Designing a nanobody against a bacterial NUDIX hydrolase

The target is a bacterial NUDIX hydrolase: MERHFSAGGVVIKKERGRPKVLLIKDGYGRWTWPKGHIEKGESPEQAAIREISEETGQKKIEVVEELGKQQYYFTLKGKKIFKTVYIFLVKAAAREKLAVQTSEVQCAGWFRPEEAAGRIEYKGSRSLLEEGIDIFRRKFC

The starting nanobody, numbered sequentially rather than by an antibody scheme: EVQLVESGGGLVQAGESLRLSCAASGSIAGYKSLGWYRQPPGKQREGVAAITNAGAEIYAESVKGRFAISKANAKNTVYLQMNSLRPEDTAVYYCKVKLPGPNYWGQGTQVTVSS

Modelled complex:
């Protein structure tokens, strides 16, 4: 069985005293957090920061802590793949513009926590998102 | 069609500094990120530093505060400033350029830090 590894993050900033959560709309038109493949020689943390910056143009971002993993199977070109996605809580700067990498994602936006939770479309993602929001509020609000 | 040439390696004493350069032939316009990797003797290649086209800088924990990545867009060049070098920084250092399609690697430059 082929194994794939990705990393990404629940990216949150404090804007005017309030948390805002970064979501991207992926190539399938679904709202999710930014993520991408871990390259050879990268740690999951390195990959998460790099992919978030590449996809959304964020520059001043830092990992706060690891939230967990998502693991699932999917089929690609007739092969069954087991994928692991490392998910980090990532703090972003209050005043940086989004610069979407259109070869990667359709669009991106900053959302209030409750709106982000309602928008996120992949199974199991909401609980990790909500955990990240709770941690962020505890540490920075 | 993009070739990367590292320079600036050599033999130095612990505590000294080196500056690595990576010059790209051909266009790297539209790059997603630029990076430095290293392979210590007898070990696997590991990420050292990267900079994204947005300017985000990523460092391995072992080099934070000592190494600094930068780019000179007009010169098509990426740099790694390595300060307070330690014997454990001894490795072959590789430059990497990530484009939307392919990744490109240099041939490497040796850095040796003696105690």
């Amino acid at each position: 069985m082929e194994r794939h590894f990705s990393a990404g993050g629940v990216v949150i900033k404090k804007e005017r005293g309030r948390p805002k959560v970064l979501l991207i709309k992926d190539g399938y038109g679904r709202w999710t957090w930014p993520k991408g493949h871990i390259e050879k020689g990268e740690s999951p943390e390195q990959a998460a920061i790099r992919e978030i910056s590449e996809e959304t143009g964020q520059k001043k971002i830092e990992v706060v802590e690891e939230l967990g993993k998502q693991q699932y199977y999917f089929t690609l070109k007739g092969k069954k793949i087991f994928k692991t996605v490392y998910i980090f809580l990532v703090k972003a700067a209050a005043r940086e513009k989004l610069a979407v990498q259109t070869s990667e994602v359709q669009c991106a936006g900053w959302f209030r926590p409750e709106e982000a939770a309602g928008r996120i479309e992949y199974k199991g993602s909401r609980s990790l998102l909500e955990e990240g929001i709770d941690i962020f509020r505890r540490k920075f609000c | 069609e993009v070739q990367l040439v590292e320079s600036g390696g050599g033999l130095v004493q612990a505590g000294e500094s080196l500056r690595l350069s990576c010059a790209a032939s051909g266009s790297i316009a539209g790059y997603k990120s630029l990076g430095w990797y290293r392979q210590p003797p007898g070990k696997q290649r590991e990420g050292v530093a990267a900079i994204t086209n947005a300017g985000a800088e990523i460092y391995a924990e072992s080099v934070k505060g000592r190494f600094a990545i930068s780019k000179a867009n007009a010169k098509n060049t990426v740099y790694l400033q390595m300060n307070s070098l330690r014997p454990e920084d001894t490795a072959v250092y590789y430059c990497k350029v990530k484009l939307p399609g392919p990744n490109y690697w240099g041939q490497g430059t040796q850095v040796t830090v003696s105690s």

All structures and effects on binding here are computed predictions, not measurements.

Q: What does S33P in CDR1 do?

A: It is predicted to weaken binding greatly. The binder's Ser33 rests on target Arg50 and hydrogen-bonds to target Glu54, whereas the mutant finds no reliable pose. Proline lacks the hydroxyl and constrains the backbone, and either could matter.

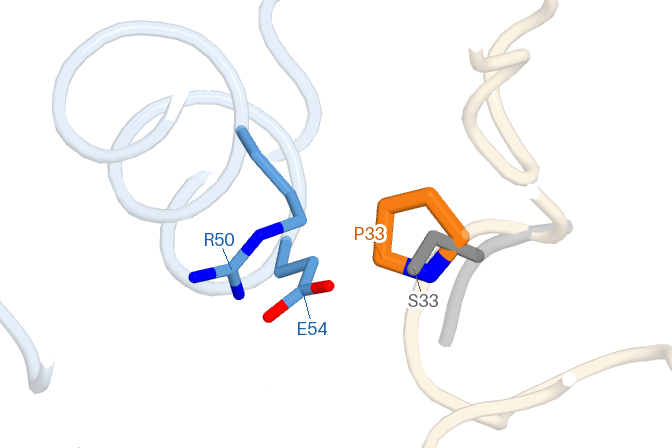
S33P on the baseline's pose near target Arg50 and Glu54, with the old side chain gray, the new one orange and target residues blue. Each close-up shows one of several predicted models, with close polar atoms joined by dashes; the description keeps to bonds found in a majority of the models.

Q: How does T52L+A56E+K98Q, across CDR2 and CDR3, fare?

A: Much weaker binding is predicted, and placement becomes uncertain. The mutations remove Thr52's hydrogen bond to target Ser53 and Lys98's salt bridges to target Glu39, Glu51 and Glu54, while replacing Ala56 beside target Lys59. Their effects cannot be separated.

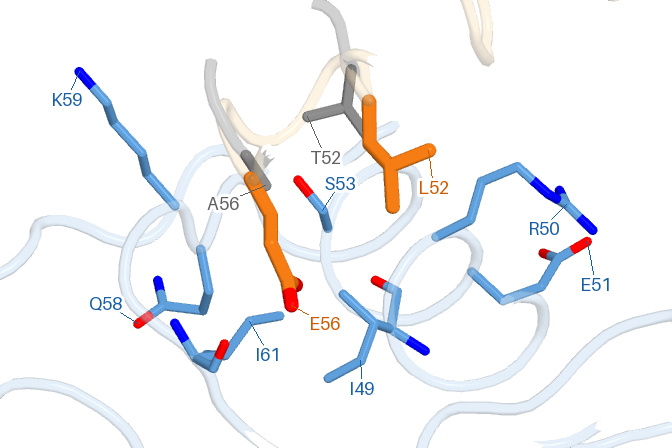
T52L and A56E on the baseline's pose, near target Arg50, Ser53 and Lys59.

Q: What about T52S+G55Q+A56Y, all in CDR2?

A: This variant is also predicted to bind far more weakly, with no dependable pose. Serine keeps Thr52's hydroxyl but loses a methyl group that may help it fit against target Arg50 and Ser53. Glutamine and tyrosine could also crowd the loop near target Lys59.

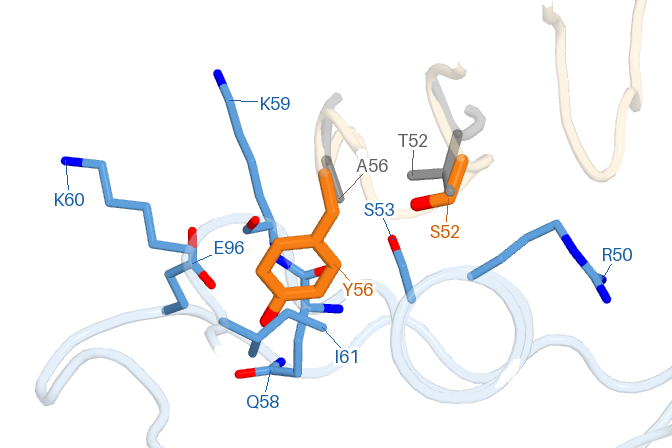
T52S and A56Y on the baseline's pose, near target Arg50, Ser53 and Lys59.

Q: What happens with G55E in CDR2?

A: It is predicted to strengthen binding greatly and becomes the baseline. Gly55 only grazes target Lys59, whereas glutamate lies against it and forms a salt bridge. Pairing opposite charges plausibly explains the gain in this setting.

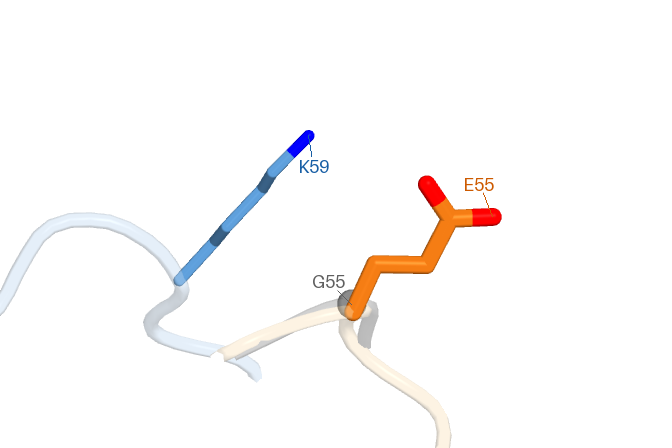
G55E beside target Lys59.

Q: How does S33N+T52V+I58L, in CDR1 and CDR2, compare?

A: Predicted binding weakens sharply, and no pose is convincing. Asparagine enlarges position 33, valine cannot make Thr52's hydrogen bond, and leucine reshapes Ile58, which sits on target Gln46, Ile49 and Arg50. This helical surface may demand a close fit, though no single mutation can be blamed.

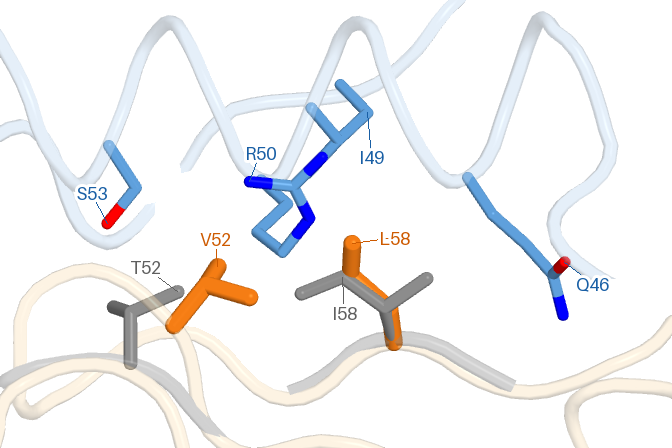
I58L and T52V on the baseline's pose, near target Gln46, Ile49, Arg50 and Ser53.

Q: What does A54Y+K96R+K98R, in CDR2 and CDR3, do?

A: The variant is predicted to bind much more tightly, so all three mutations carry forward. Ala54 touches target Gly57; tyrosine also reaches target Ala99 and hydrogen-bonds to target Gln101. Both arginines keep the lysines' salt bridges, Arg96 to target Glu39 and Arg98 to target Glu39, Glu51 and Glu54, despite lying near the target's positive Arg50. The binder's Tyr37 and Asn103 gain hydrogen bonds to Glu39 too. Broader packing and arginine's capacity for hydrogen bonding could both contribute.

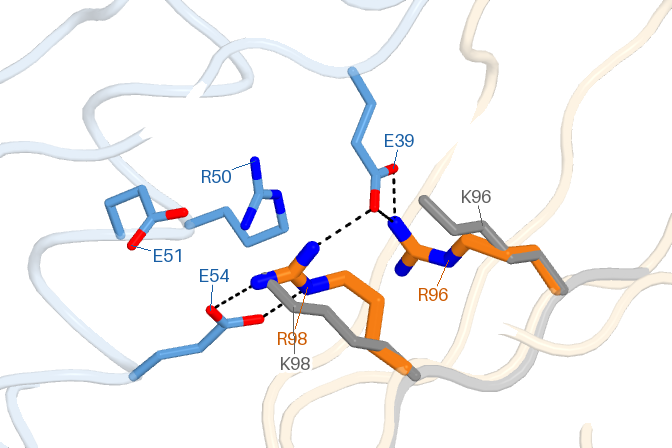
K98R and K96R near target Glu39, Arg50, Glu51 and Glu54.

Q: What about S33G+Y54F+R98N, touching each CDR?

A: The mutations are predicted to weaken binding severely, leaving the pose unresolved. They remove the hydroxyls of Ser33 and Tyr54, whose partners are target Glu54 and Gln101, along with Arg98's charge. Any of these polar losses could be responsible.

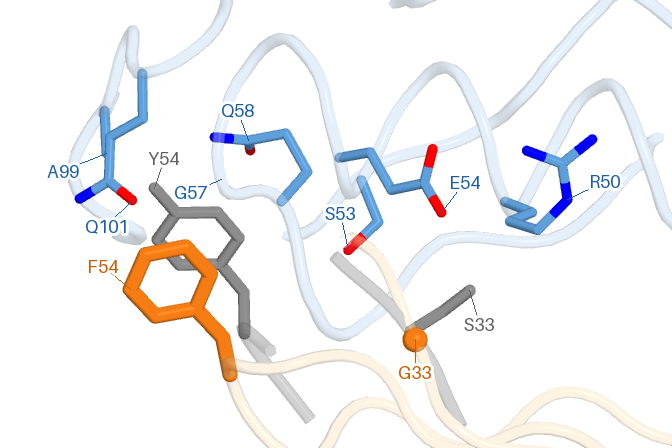
Y54F and S33G on the baseline's pose, near target Arg50, Glu54, Ala99 and Gln101.

Q: What is the effect of N103P in CDR3?

A: Predicted binding is essentially unchanged, and the baseline stays. Asn103 hydrogen-bonds to target Glu39, while proline merely brushes it. That bond seems dispensable, perhaps because the binder's arginines already engage Glu39.

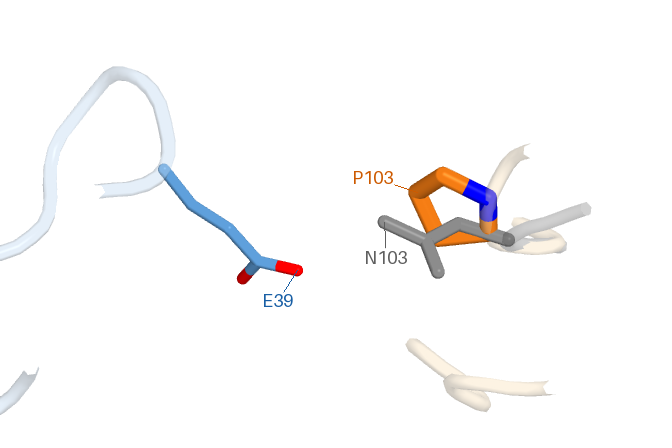
N103P beside target Glu39.

Q: How does K32Y+T52H+I58H, in CDR1 and CDR2, fare?

A: It is predicted to bind far more weakly and cannot be placed reliably. Tyrosine removes Lys32's positive charge beside target Glu54. The histidines put polar rings where Thr52 and Ile58 lie against the target helix, possibly spoiling the fit.

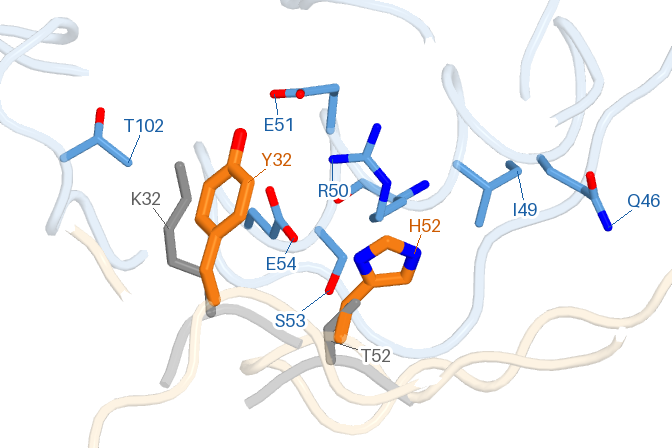
T52H and K32Y on the baseline's pose, near target Arg50, Ser53 and Glu54.

Q: What happens with S33R in CDR1?

A: Binding is predicted to weaken greatly, with no trustworthy pose. Arginine might pair with target Glu54, but it also brings bulk and like charge toward target Arg50. Together with S33P, this suggests the site suits serine's small size and hydroxyl.

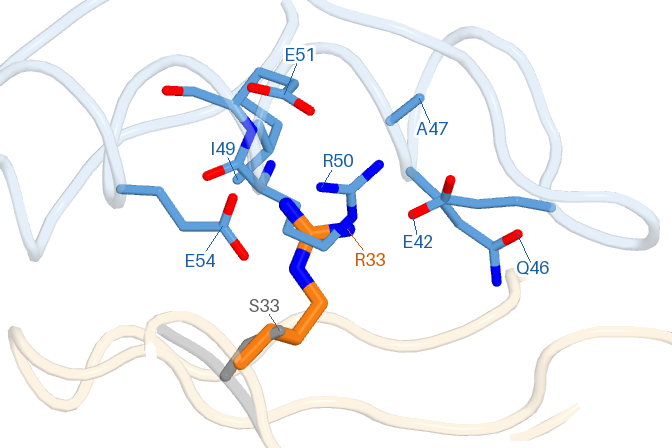
S33R on the baseline's pose, near target Arg50, Glu51 and Glu54.

Q: What does E55Q+R98Y+N103H, in CDR2 and CDR3, do?

A: Far weaker binding is predicted, and the pose is uncertain. Neutral replacements cannot keep the salt bridges from Glu55 to target Lys59 or from Arg98 to the target's glutamates. Asn103 also changes, but its tolerance of proline makes it a less likely cause.

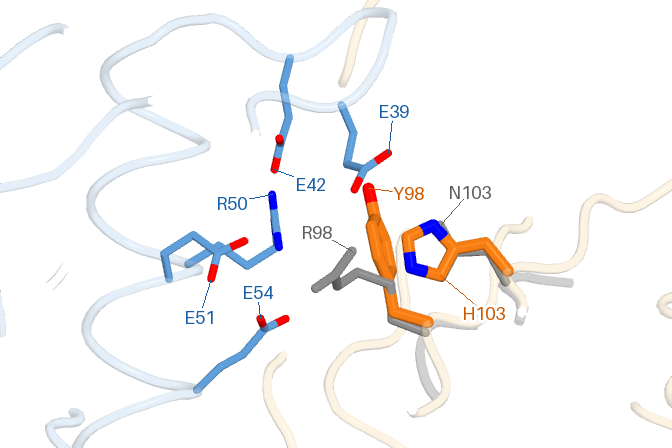
R98Y and N103H near target Glu39, Arg50, Glu51 and Glu54.

Q: How does Y54A+A56V+R96K, in CDR2 and CDR3, compare?

A: It is predicted to bind much more weakly. Ala54 touches target Gly57 and Lys59 but loses tyrosine's reach to Ala99 and Gln101. Val56 adds contact with target Ser53, and Lys96 keeps the salt bridge to target Glu39 with less packing. The binder's Ser33, Tyr37 and Gly47 also lose contacts, suggesting a wider shift in fit.

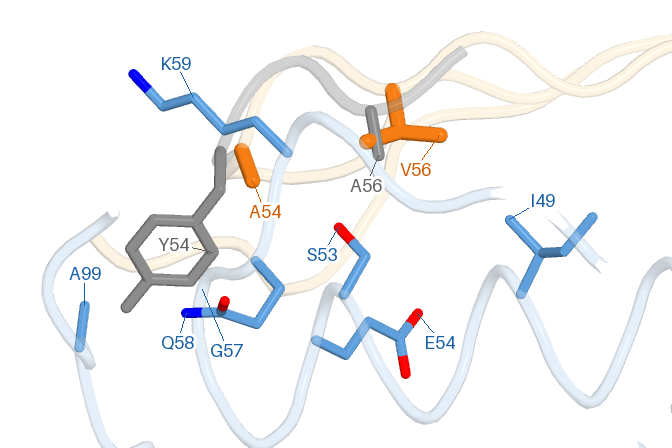
Y54A and A56V near target Ser53, Gly57, Lys59 and Ala99.

Q: What about G30D+N53R+N103P, with a mutation in each CDR?

A: This combination is predicted to strengthen binding and becomes the baseline. Neither Asp30 nor Arg53 touches the target steadily, although Asn53 grazes target Glu54 and Gln101. Pro103 again gives up the hydrogen bond to target Glu39, a neutral change on its own. The contacts do not explain the gain.

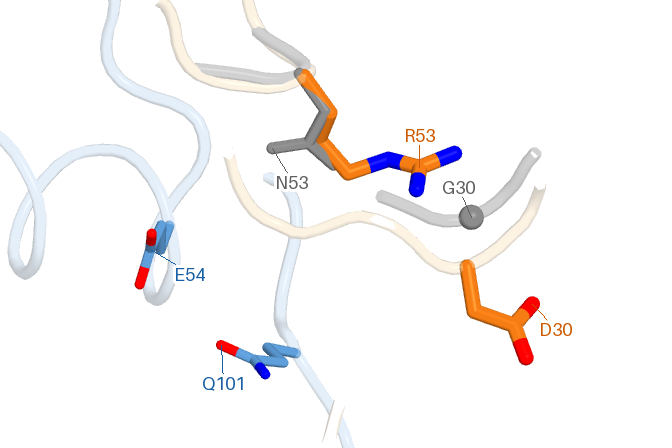
N53R and G30D, shown with target Glu54 and Gln101.

Q: What is the effect of E55G in CDR2?

A: Predicted binding stays about level, so Glu55 is retained. Glycine loses the salt bridge and makes only glancing contact with target Lys59. The bridge's value evidently depends on context, and the mutations adopted since round 4 may make it redundant.

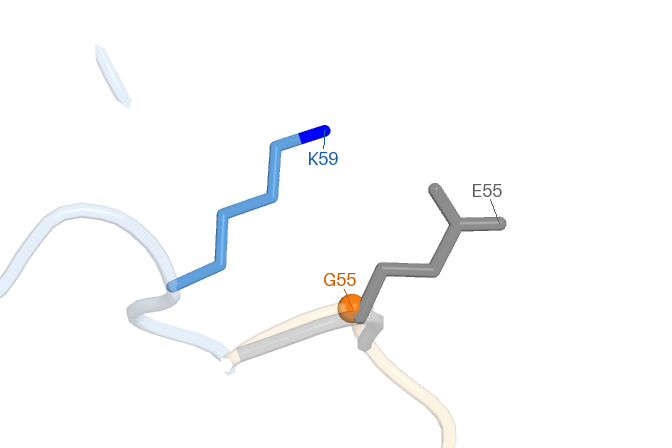
E55G beside target Lys59.

Q: What does R98S in CDR3 do?

A: It is predicted to weaken binding, and the baseline stands. Serine scarcely reaches target Glu39 and Glu54, losing Arg98's salt bridges to them and to Glu51. This isolated change suggests that a long, positive side chain is worthwhile here despite nearby target Arg50.

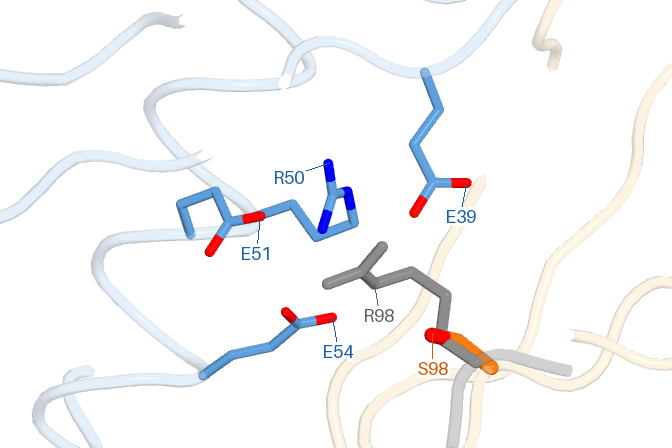
R98S near target Glu39, Arg50, Glu51 and Glu54.

Q: How does I58K in CDR2 fare?

A: The mutant is predicted to bind far more weakly, without a credible pose. Ile58 supplies nonpolar packing against target Gln46, Ile49 and Arg50. Lysine probably fits that patch poorly and brings like charge toward Arg50.

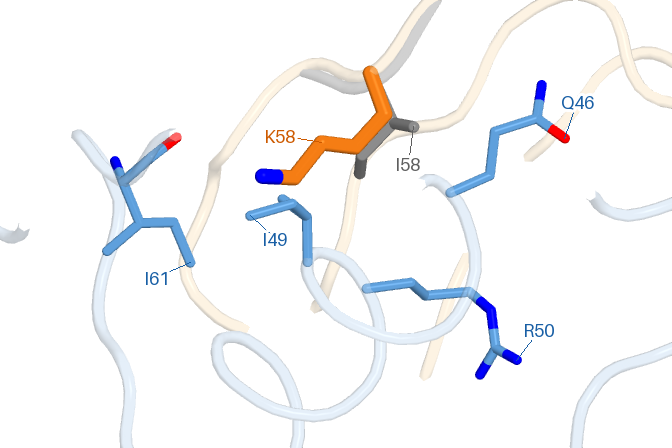
I58K on the baseline's pose, near target Gln46, Ile49 and Arg50.

Q: Which design comes out best overall?

A: The round 13 design, carrying G30D+N53R+A54Y+G55E+K96R+K98R+N103P, has a confidently modelled interface and is predicted to bind much more tightly than the starting nanobody.

Its sequence is: EVQLVESGGGLVQAGESLRLSCAASGSIADYKSLGWYRQPPGKQREGVAAITRYEAEIYAESVKGRFAISKANAKNTVYLQMNSLRPEDTAVYYCRVRLPGPPYWGQGTQVTVSS

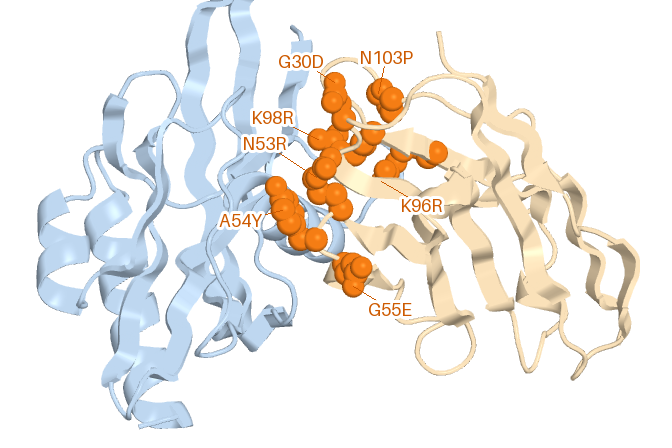
The whole final complex, with the target pale blue, the binder pale orange and side chains that differ from the start as orange spheres.

Q: What does this target want from a binder?

A: The predictions favor a close fit to the target helix spanning Gln46 to Glu54, using the binder's small, polar Ser33, hydroxyl-bearing Thr52 and nonpolar Ile58. Single mutations support the choices at 33 and 58, while Thr52 changes only in combinations.

They also favor positive side chains facing the target's acids: Arg98 at Glu39, Glu51 and Glu54, Arg96 at Glu39, and Lys32 near Glu104, though only position 98 is tested alone. The binder's Tyr54 covers target Gly57 and Ala99, and its framework Tyr37 and Gly47 hold the target loop around Glu39 and Gly41. Near target Lys59, the best design keeps a small Ala56 and an acidic Glu55, the latter helpful early but dispensable later.

The predictions argue against proline or arginine at binder position 33, lysine at 58 and loss of the positive charge at 98.